Client: The target is an imelysin-like domain-containing protein from Pinguiochrysidaceae: MAAVPAMLALGQAKPANALSSSDENRLRTGYKNLNYLLENWDKETTKCNAAGGCVRTPDNIRYYLGMRSTTDPLFQVEKLFIKAGADIDGEDGERFEDALNEWNRHVEQANIMAYTSSWGEANPGGGQDRINQFATKAFNEVQLARDALGTMVDVLNVSL

The starting nanobody, numbered sequentially, is: QVQLQESGGGLVQPGGSLRLSCAASGLTGRIVLSSWYRQAPGKERELVATTNLELGFSQYADSVKGRFTISRDNAKNTVSLQMNSLKPEDTAVYYCNLHFLQGYDFIEYWGQGTQVTVSS

Backbone model:
Amino acid sequence: MAAVPAMLALGQAKPANALSSSDENRLRTGYKNLNYLLENWDKETTKCNAAGGCVRTPDNIRYYLGMRSTTDPLFQVEKLFIKAGADIDGEDGERFEDALNEWNRHVEQANIMAYTSSWGEANPGGGQDRINQFATKAFNEVQLARDALGTMVDVLNVSL
Amino acid sequence: QVQLQESGGGLVQPGGSLRLSCAASGLTGRIVLSSWYRQAPGKERELVATTNLELGFSQYADSVKGRFTISRDNAKNTVSLQMNSLKPEDTAVYYCNLHFLQGYDFIEYWGQGTQVTVSS
């Protein structure tokens, strides 16, 4: 029997995700940066002036979530995931879709909590407790978002 | 374009009540913070009340706590401020202020204001 063309026979269907090397590097950088944020939460959510005065400012988490600038590693990453996930079948496809939904939910909640935390600063006599409450909630949401990102990159065979 | 329209202002005696409403139209995102501000003649604009029902967050200026209640009707897409036990010092133009989440960005809109006058 003539050889079935190699592309049909046995798996030079490199099960590549739909990602370029540049996209894979963005995901690696984004994941690494989220771990750094979580490990350095107090430092990264605090801004200090030269005089040593410090205020809690969760605005920095927006960079880590791809929400500050078009150059952020995770800028519009949900669009990348929608495209990359379109051809994933079976149980891996379900895992990917669930993780994408969790990513979207948790980054949105982290963003809202960080925004609301900054708004609490304006509350005379009580702002610090409110800021700390929402900063703690945002930490938990970022942790869950990082976990969802990890699942998606695992399904996409992106080594971290 | 989002437009905010306040209503419910007017002239009221000390001790009276008013209910302000803010109707939003042209929405292209989700409202995440709803606020009322006021500005008395010769004074800076100040936050009166704010709420984010999704996070269970409400905040009031000390001068209005226990007298004013901010509420939101998601079905009618309106924000209200119930003002009870009104005092002359509550006289001001009251502004609706809404913060929308569109994508990842927060967008702030202001109404044109409604006059509240508390006088004997």

Consultant: All structures and binding effects here are computed estimates that experiments would have to confirm.

Client: Is the nanobody a worse binder after S35->P/L101->H?

Consultant: No, it is predicted to bind about the same. In CDR1, proline rests against target W119, which serine only grazes. In CDR3, histidine keeps leucine's contacts with target E108 and I112. Gains and losses elsewhere may cancel, and the starting design remains the reference.

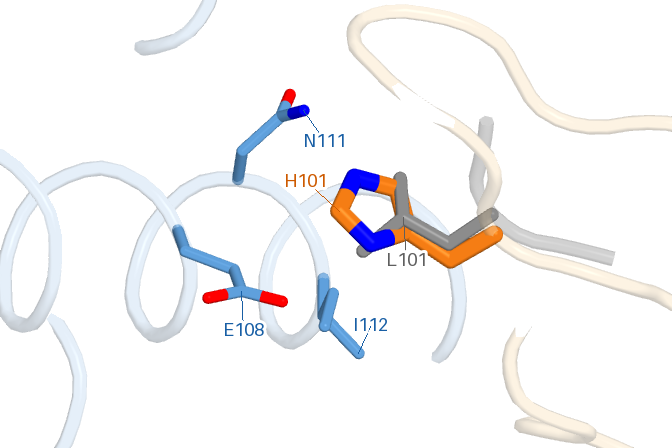
L101->H beside target E108, N111 and I112, with the old side chain gray, the new one orange and target residues blue. Throughout, dashed lines are the polar contacts of just the one model drawn; a bond that most other predictions lack is treated as absent in the text.

Client: How would R30->K change engagement with the target?

Consultant: It strengthens predicted engagement, so this mutant becomes the reference. Arginine and lysine at this CDR1 position both form a salt bridge with target E108, so the contacts don't explain the gain.

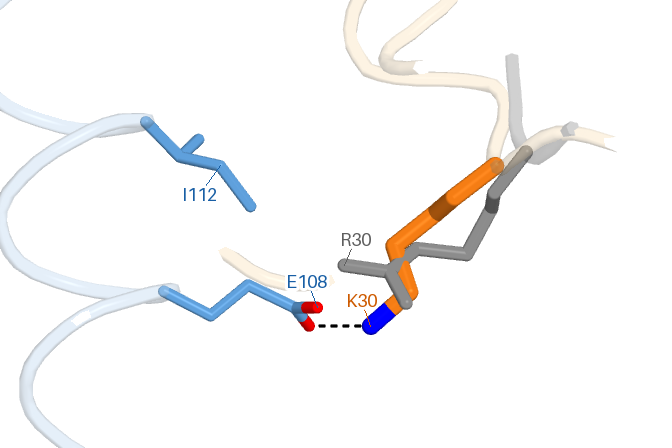
R30->K near target E108 and I112.

Client: Could L33->G give a tighter hold?

Consultant: No, the modelled hold is looser. This CDR1 leucine lies against target W119, and glycine, lacking a side chain, hardly reaches it. Binder L55 and F57 also lose target T116. Leaving the tryptophan less covered is the likely cost.

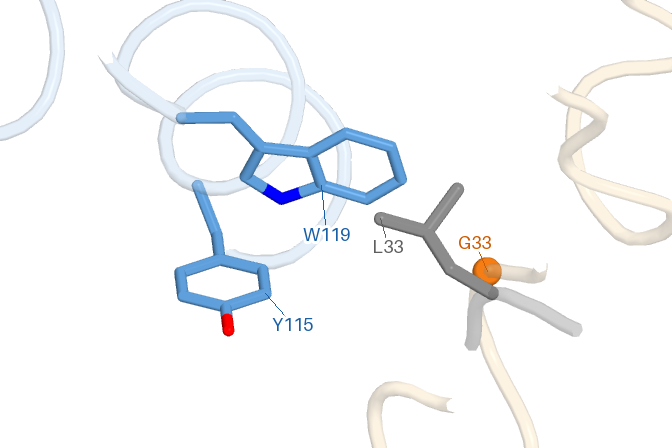
L33->G near target Y115 and W119.

Client: Would Y104->L/D105->P hurt the binder's grip?

Consultant: Yes, it is expected to weaken binding. In CDR3, leucine keeps the backbone hydrogen bond to target R62 and the contact with M67, and reaches R68, S69, T70 and F75. But tyrosine's bonds to target N111 and E78 disappear, and proline gives up aspartate's faint contact with R62. The loop may sit differently, though neither mutation can be blamed alone.

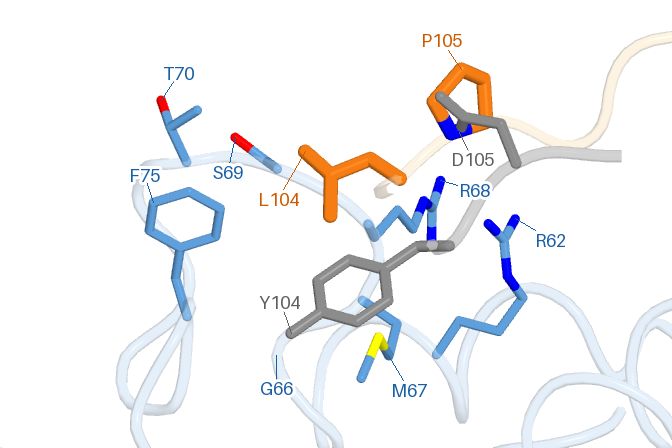
Y104->L/D105->P with target R62, M67, R68, S69, T70 and F75.

Client: Predict the consequence of F106->P for target engagement.

Consultant: Probably much weaker engagement. This CDR3 phenylalanine lies across N111, I112 and Y115 on a target helix, while proline reaches only Y115. Binder L101 also loses target E108, and Y104 its bond to target E78. Proline probably both removes a broad nonpolar face and distorts the loop.

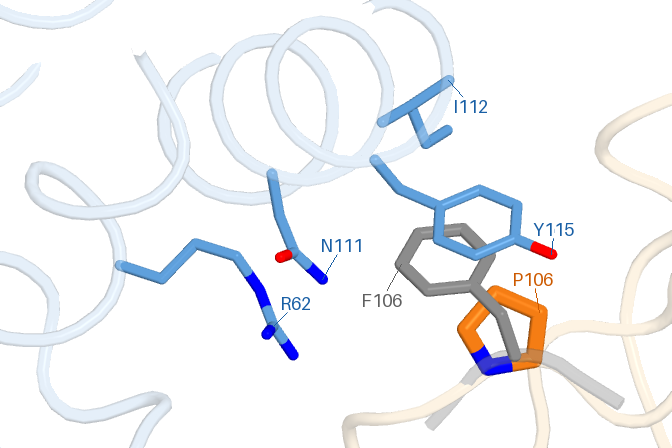
F106->P near target N111, I112 and Y115.

Client: Does F106->M make it a worse binder?

Consultant: Yes, it is predicted to bind worse. Methionine touches the same target residues, N111, I112 and Y115, so the contacts alone give no reason. A flexible chain may fit this surface less snugly than a flat ring.

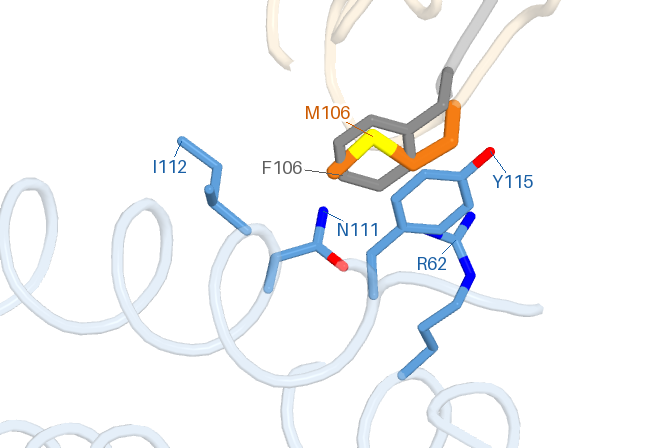
F106->M near target N111, I112 and Y115.

Client: How would L33->K change engagement?

Consultant: It weakens computed engagement. Lysine still lies against target W119, but binder L55 and F57 again lose target T116. A charged tip presumably suits this aromatic patch less well than leucine's branched hydrocarbon.

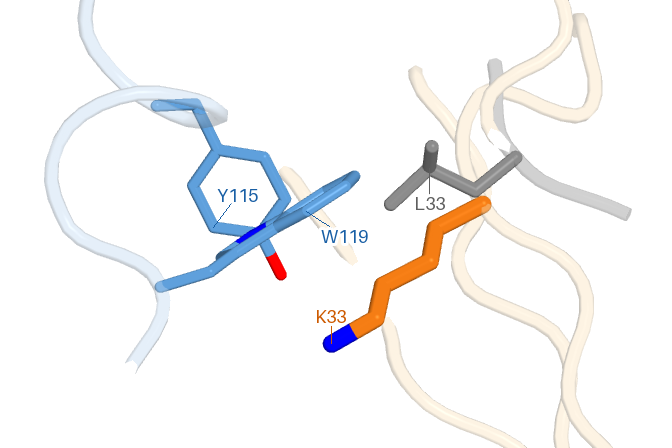
L33->K near target Y115 and W119.

Client: Could H99->R/F106->M tighten the hold?

Consultant: No, the predicted hold is far looser. Histidine in CDR3 touches and hydrogen-bonds to target Y115 and W119. Arginine gains a salt bridge with target E121, but loses those bonds and leaves Y115, while methionine shifts from target N111 toward W119. F106->M alone costs less, which suggests arginine adds to the damage despite its new charge pair.

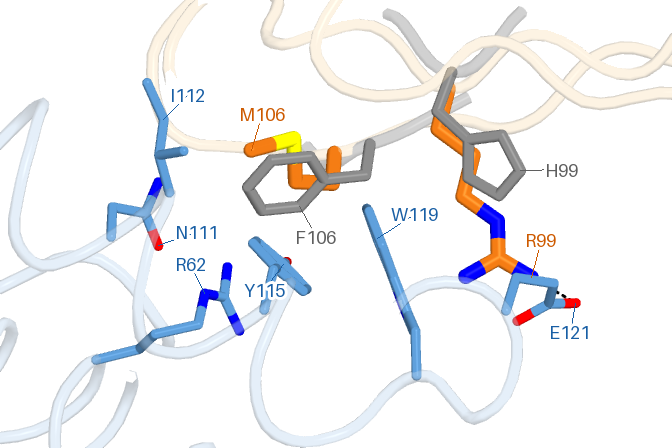
H99->R/F106->M with target N111, I112, Y115, W119 and E121.

Client: Would N52->F/L55->R hurt the grip?

Consultant: No, it should improve the modelled grip, and both mutations enter the reference. In CDR2, asparagine only skims target I112 and T116, whereas phenylalanine nestles against T116, W119, R130 and F134. Arginine abandons leucine's contacts with target M113, T116 and F134 and finds no stable partner. Binder E54 trades a hydrogen bond with target Q109 for a salt bridge with K137. The ring plausibly takes over the nonpolar anchoring, but the credit can't be divided.

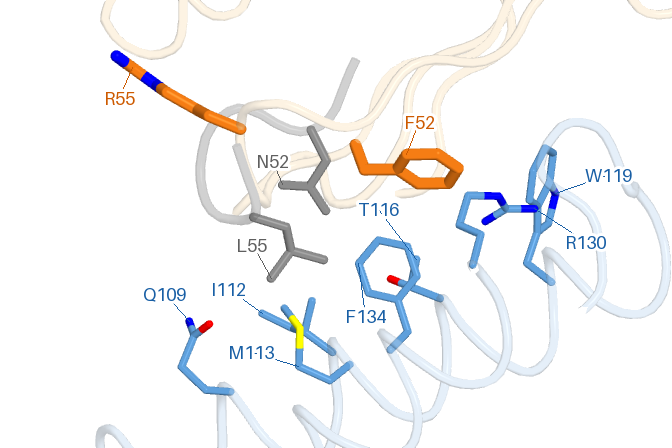
N52->F/L55->R with target M113, T116, W119, R130 and F134.

Client: What do you predict for Y104->F?

Consultant: Probably no change in engagement, so the reference keeps tyrosine. Removing the hydroxyl costs the hydrogen bond to target E78, but the backbone bonds to R62 and N111 and the contact with M67 survive. The hydroxyl appears dispensable.

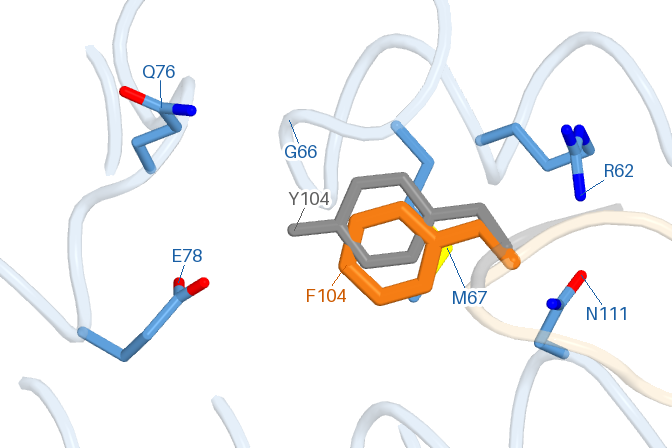
Y104->F with target R62, M67, E78 and N111.

Client: With the new CDR2 in place, is the binder worse after L33->G?

Consultant: Yes, it is again predicted to bind worse. Glycine loses nearly all of leucine's contact with target W119. Binder H99 picks up contact with that tryptophan and V32 with target Y115, but apparently neither compensates.

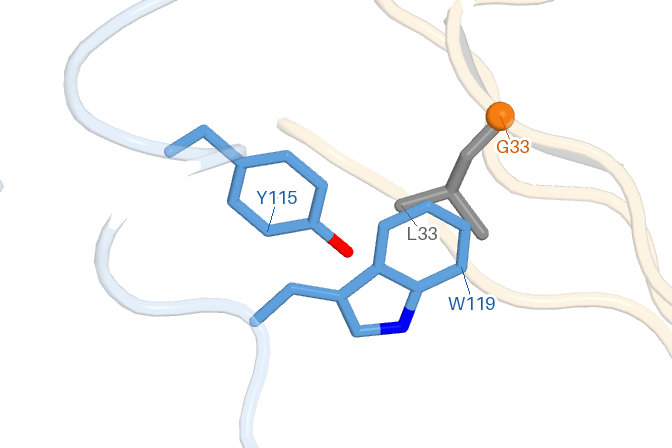
L33->G beside target Y115 and W119.

Client: How would F52->M/F57->L change engagement?

Consultant: It weakens predicted engagement. Methionine keeps target T116 and F134 but loses W119 and R130. Leucine, also in CDR2, keeps F134 but loses R130. Without either ring, the loop probably covers this patch too thinly, though the pair doesn't show which matters more.

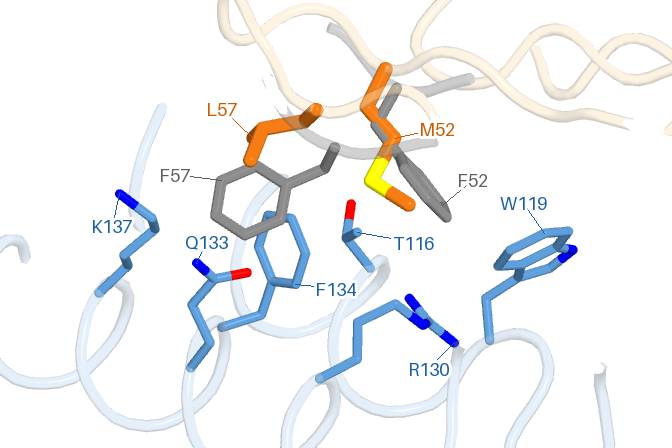
F52->M/F57->L with target T116, W119, R130 and F134.

Client: Could F57->M give a tighter hold?

Consultant: No, the computed hold stays similar, and the reference keeps F57. Methionine retains target F134 and lets go of R130 at no evident cost. That hints that position 52 mattered more in the previous mutant, although leucine and methionine need not behave alike.

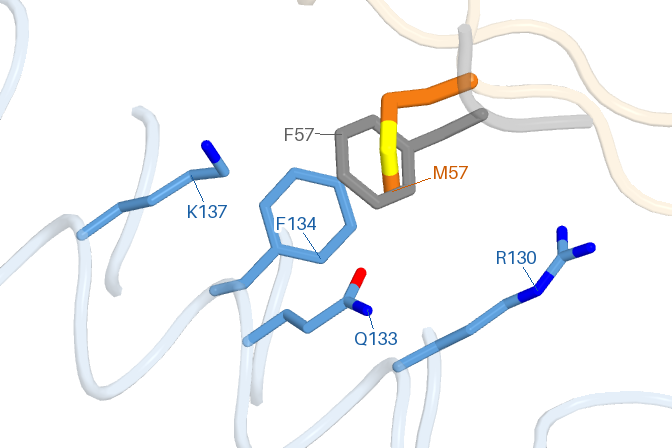
F57->M near target R130, F134 and K137.

Client: Would I107->V hurt the grip?

Consultant: No, it is predicted to improve it, and this mutant becomes the reference. Neither side chain at this CDR3 position makes lasting contact with the target, so the contacts offer no explanation. An indirect effect on the loop beside binder F106 is possible.

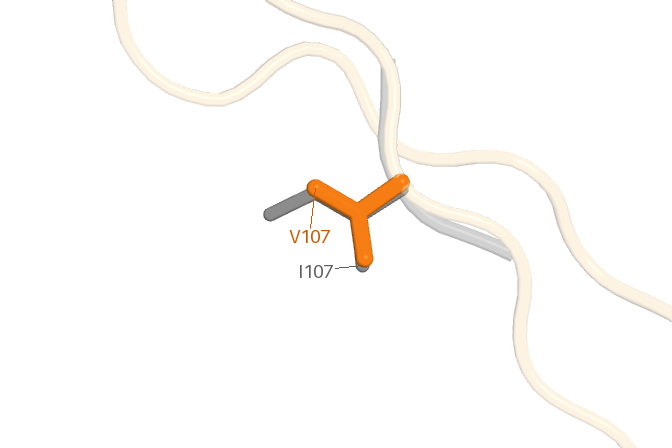
I107->V, with no target residue close enough to be drawn.

Client: Predict the consequence of L33->I.

Consultant: Probably unchanged engagement, so leucine stays. Isoleucine preserves the contact with target W119 and adds Y115. Set beside glycine and lysine, this suggests that nonpolar bulk matters here more than exact branching.

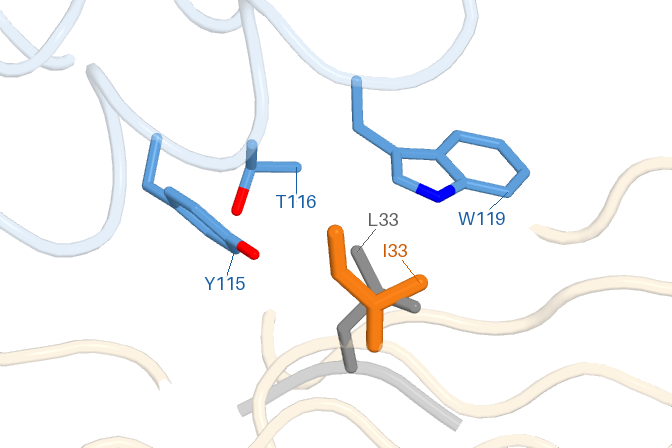
L33->I near target Y115, T116 and W119.

Client: Is it a worse binder after L101->K?

Consultant: Yes, predicted binding is worse. Lysine keeps leucine's contacts with target E108 and I112 and even adds a salt bridge to E108. However, binder Y104 loses its hydrogen bonds to target R62 and E78. Binder K30 already pairs with E108, so another positive charge may add little while unsettling CDR3.

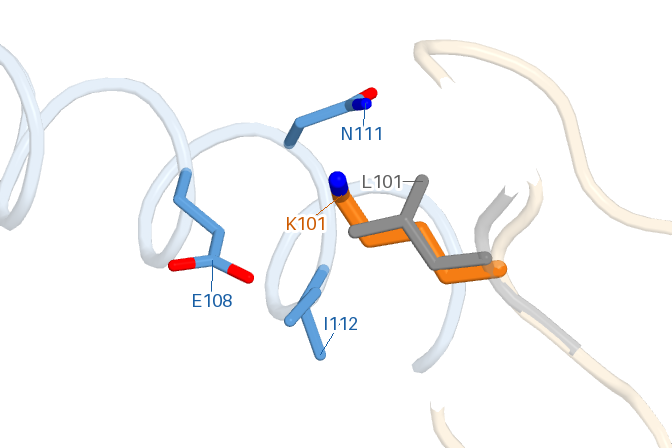
L101->K with target E108, N111 and I112.

Client: How would F106->W change engagement?

Consultant: It weakens modelled engagement. Tryptophan keeps phenylalanine's contacts with target N111, I112 and Y115 and adds a hydrogen bond to N111. Yet in CDR2, F52, L53 and E54 lose close contact with target F134, I112 and K137, respectively. The larger ring may nudge the whole binder out of position.

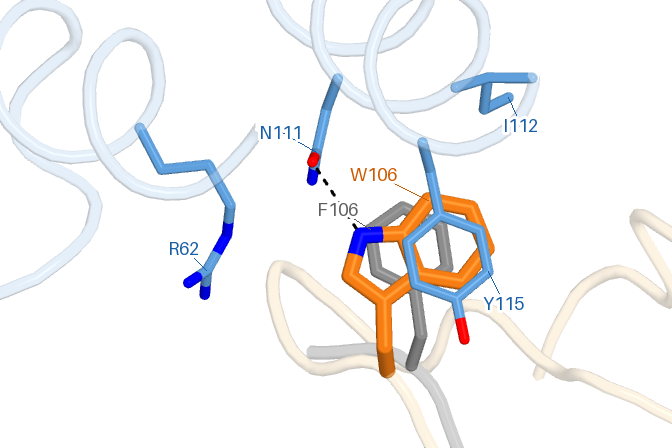
F106->W near target N111, I112 and Y115.

Client: Could F52->V tighten the hold?

Consultant: No, a looser hold is expected. Phenylalanine spans target T116, W119 and F134, whereas valine reaches only F134. This lone mutation supports the idea that the site needs a large side chain.

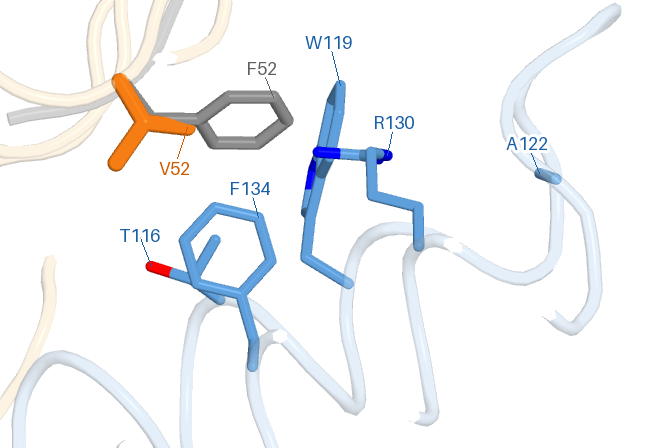
F52->V with target T116, W119 and F134.

Client: Which design comes out best overall?

Consultant: The one carrying R30->K/N52->F/L55->R/I107->V. It has a confidently modelled interface and is predicted to bind far better than the starting design: QVQLQESGGGLVQPGGSLRLSCAASGLTGKIVLSSWYRQAPGKERELVATTFLERGFSQYADSVKGRFTISRDNAKNTVSLQMNSLKPEDTAVYYCNLHFLQGYDFVEYWGQGTQVTVSS

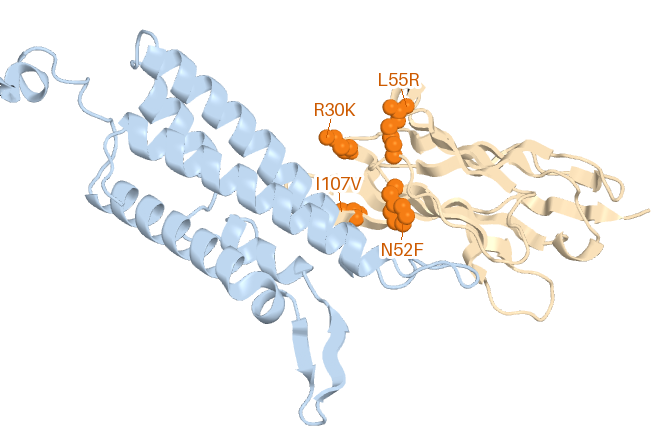
The final complex, with the target pale blue, the binder pale orange and side chains that differ from the start as orange spheres.

Client: So what does this target want from a binder?

Consultant: The predictions favor well-fitted nonpolar side chains along the helical face that runs from target E108 to W119, and on nearby F134. Binder position 106 prefers phenylalanine against target N111, I112 and Y115, and position 52 does well with phenylalanine between target T116, W119 and F134. Position 33 wants leucine or isoleucine against target W119, while position 57 accepts phenylalanine or methionine.

Among polar contacts, they favor lysine at binder position 30 facing target E108, and keeping H99 bonded to target Y115. Position 104 takes tyrosine or phenylalanine, both of which preserve the backbone bonds to target R62 and N111. Valine is favored at binder position 107 for reasons the contacts don't reveal.

They argue against shrinking binder position 33 or 52, putting proline, methionine or tryptophan at 106, and placing lysine at 33 or 101. An extra salt bridge or hydrogen bond is not expected to help when existing contacts are lost along with it.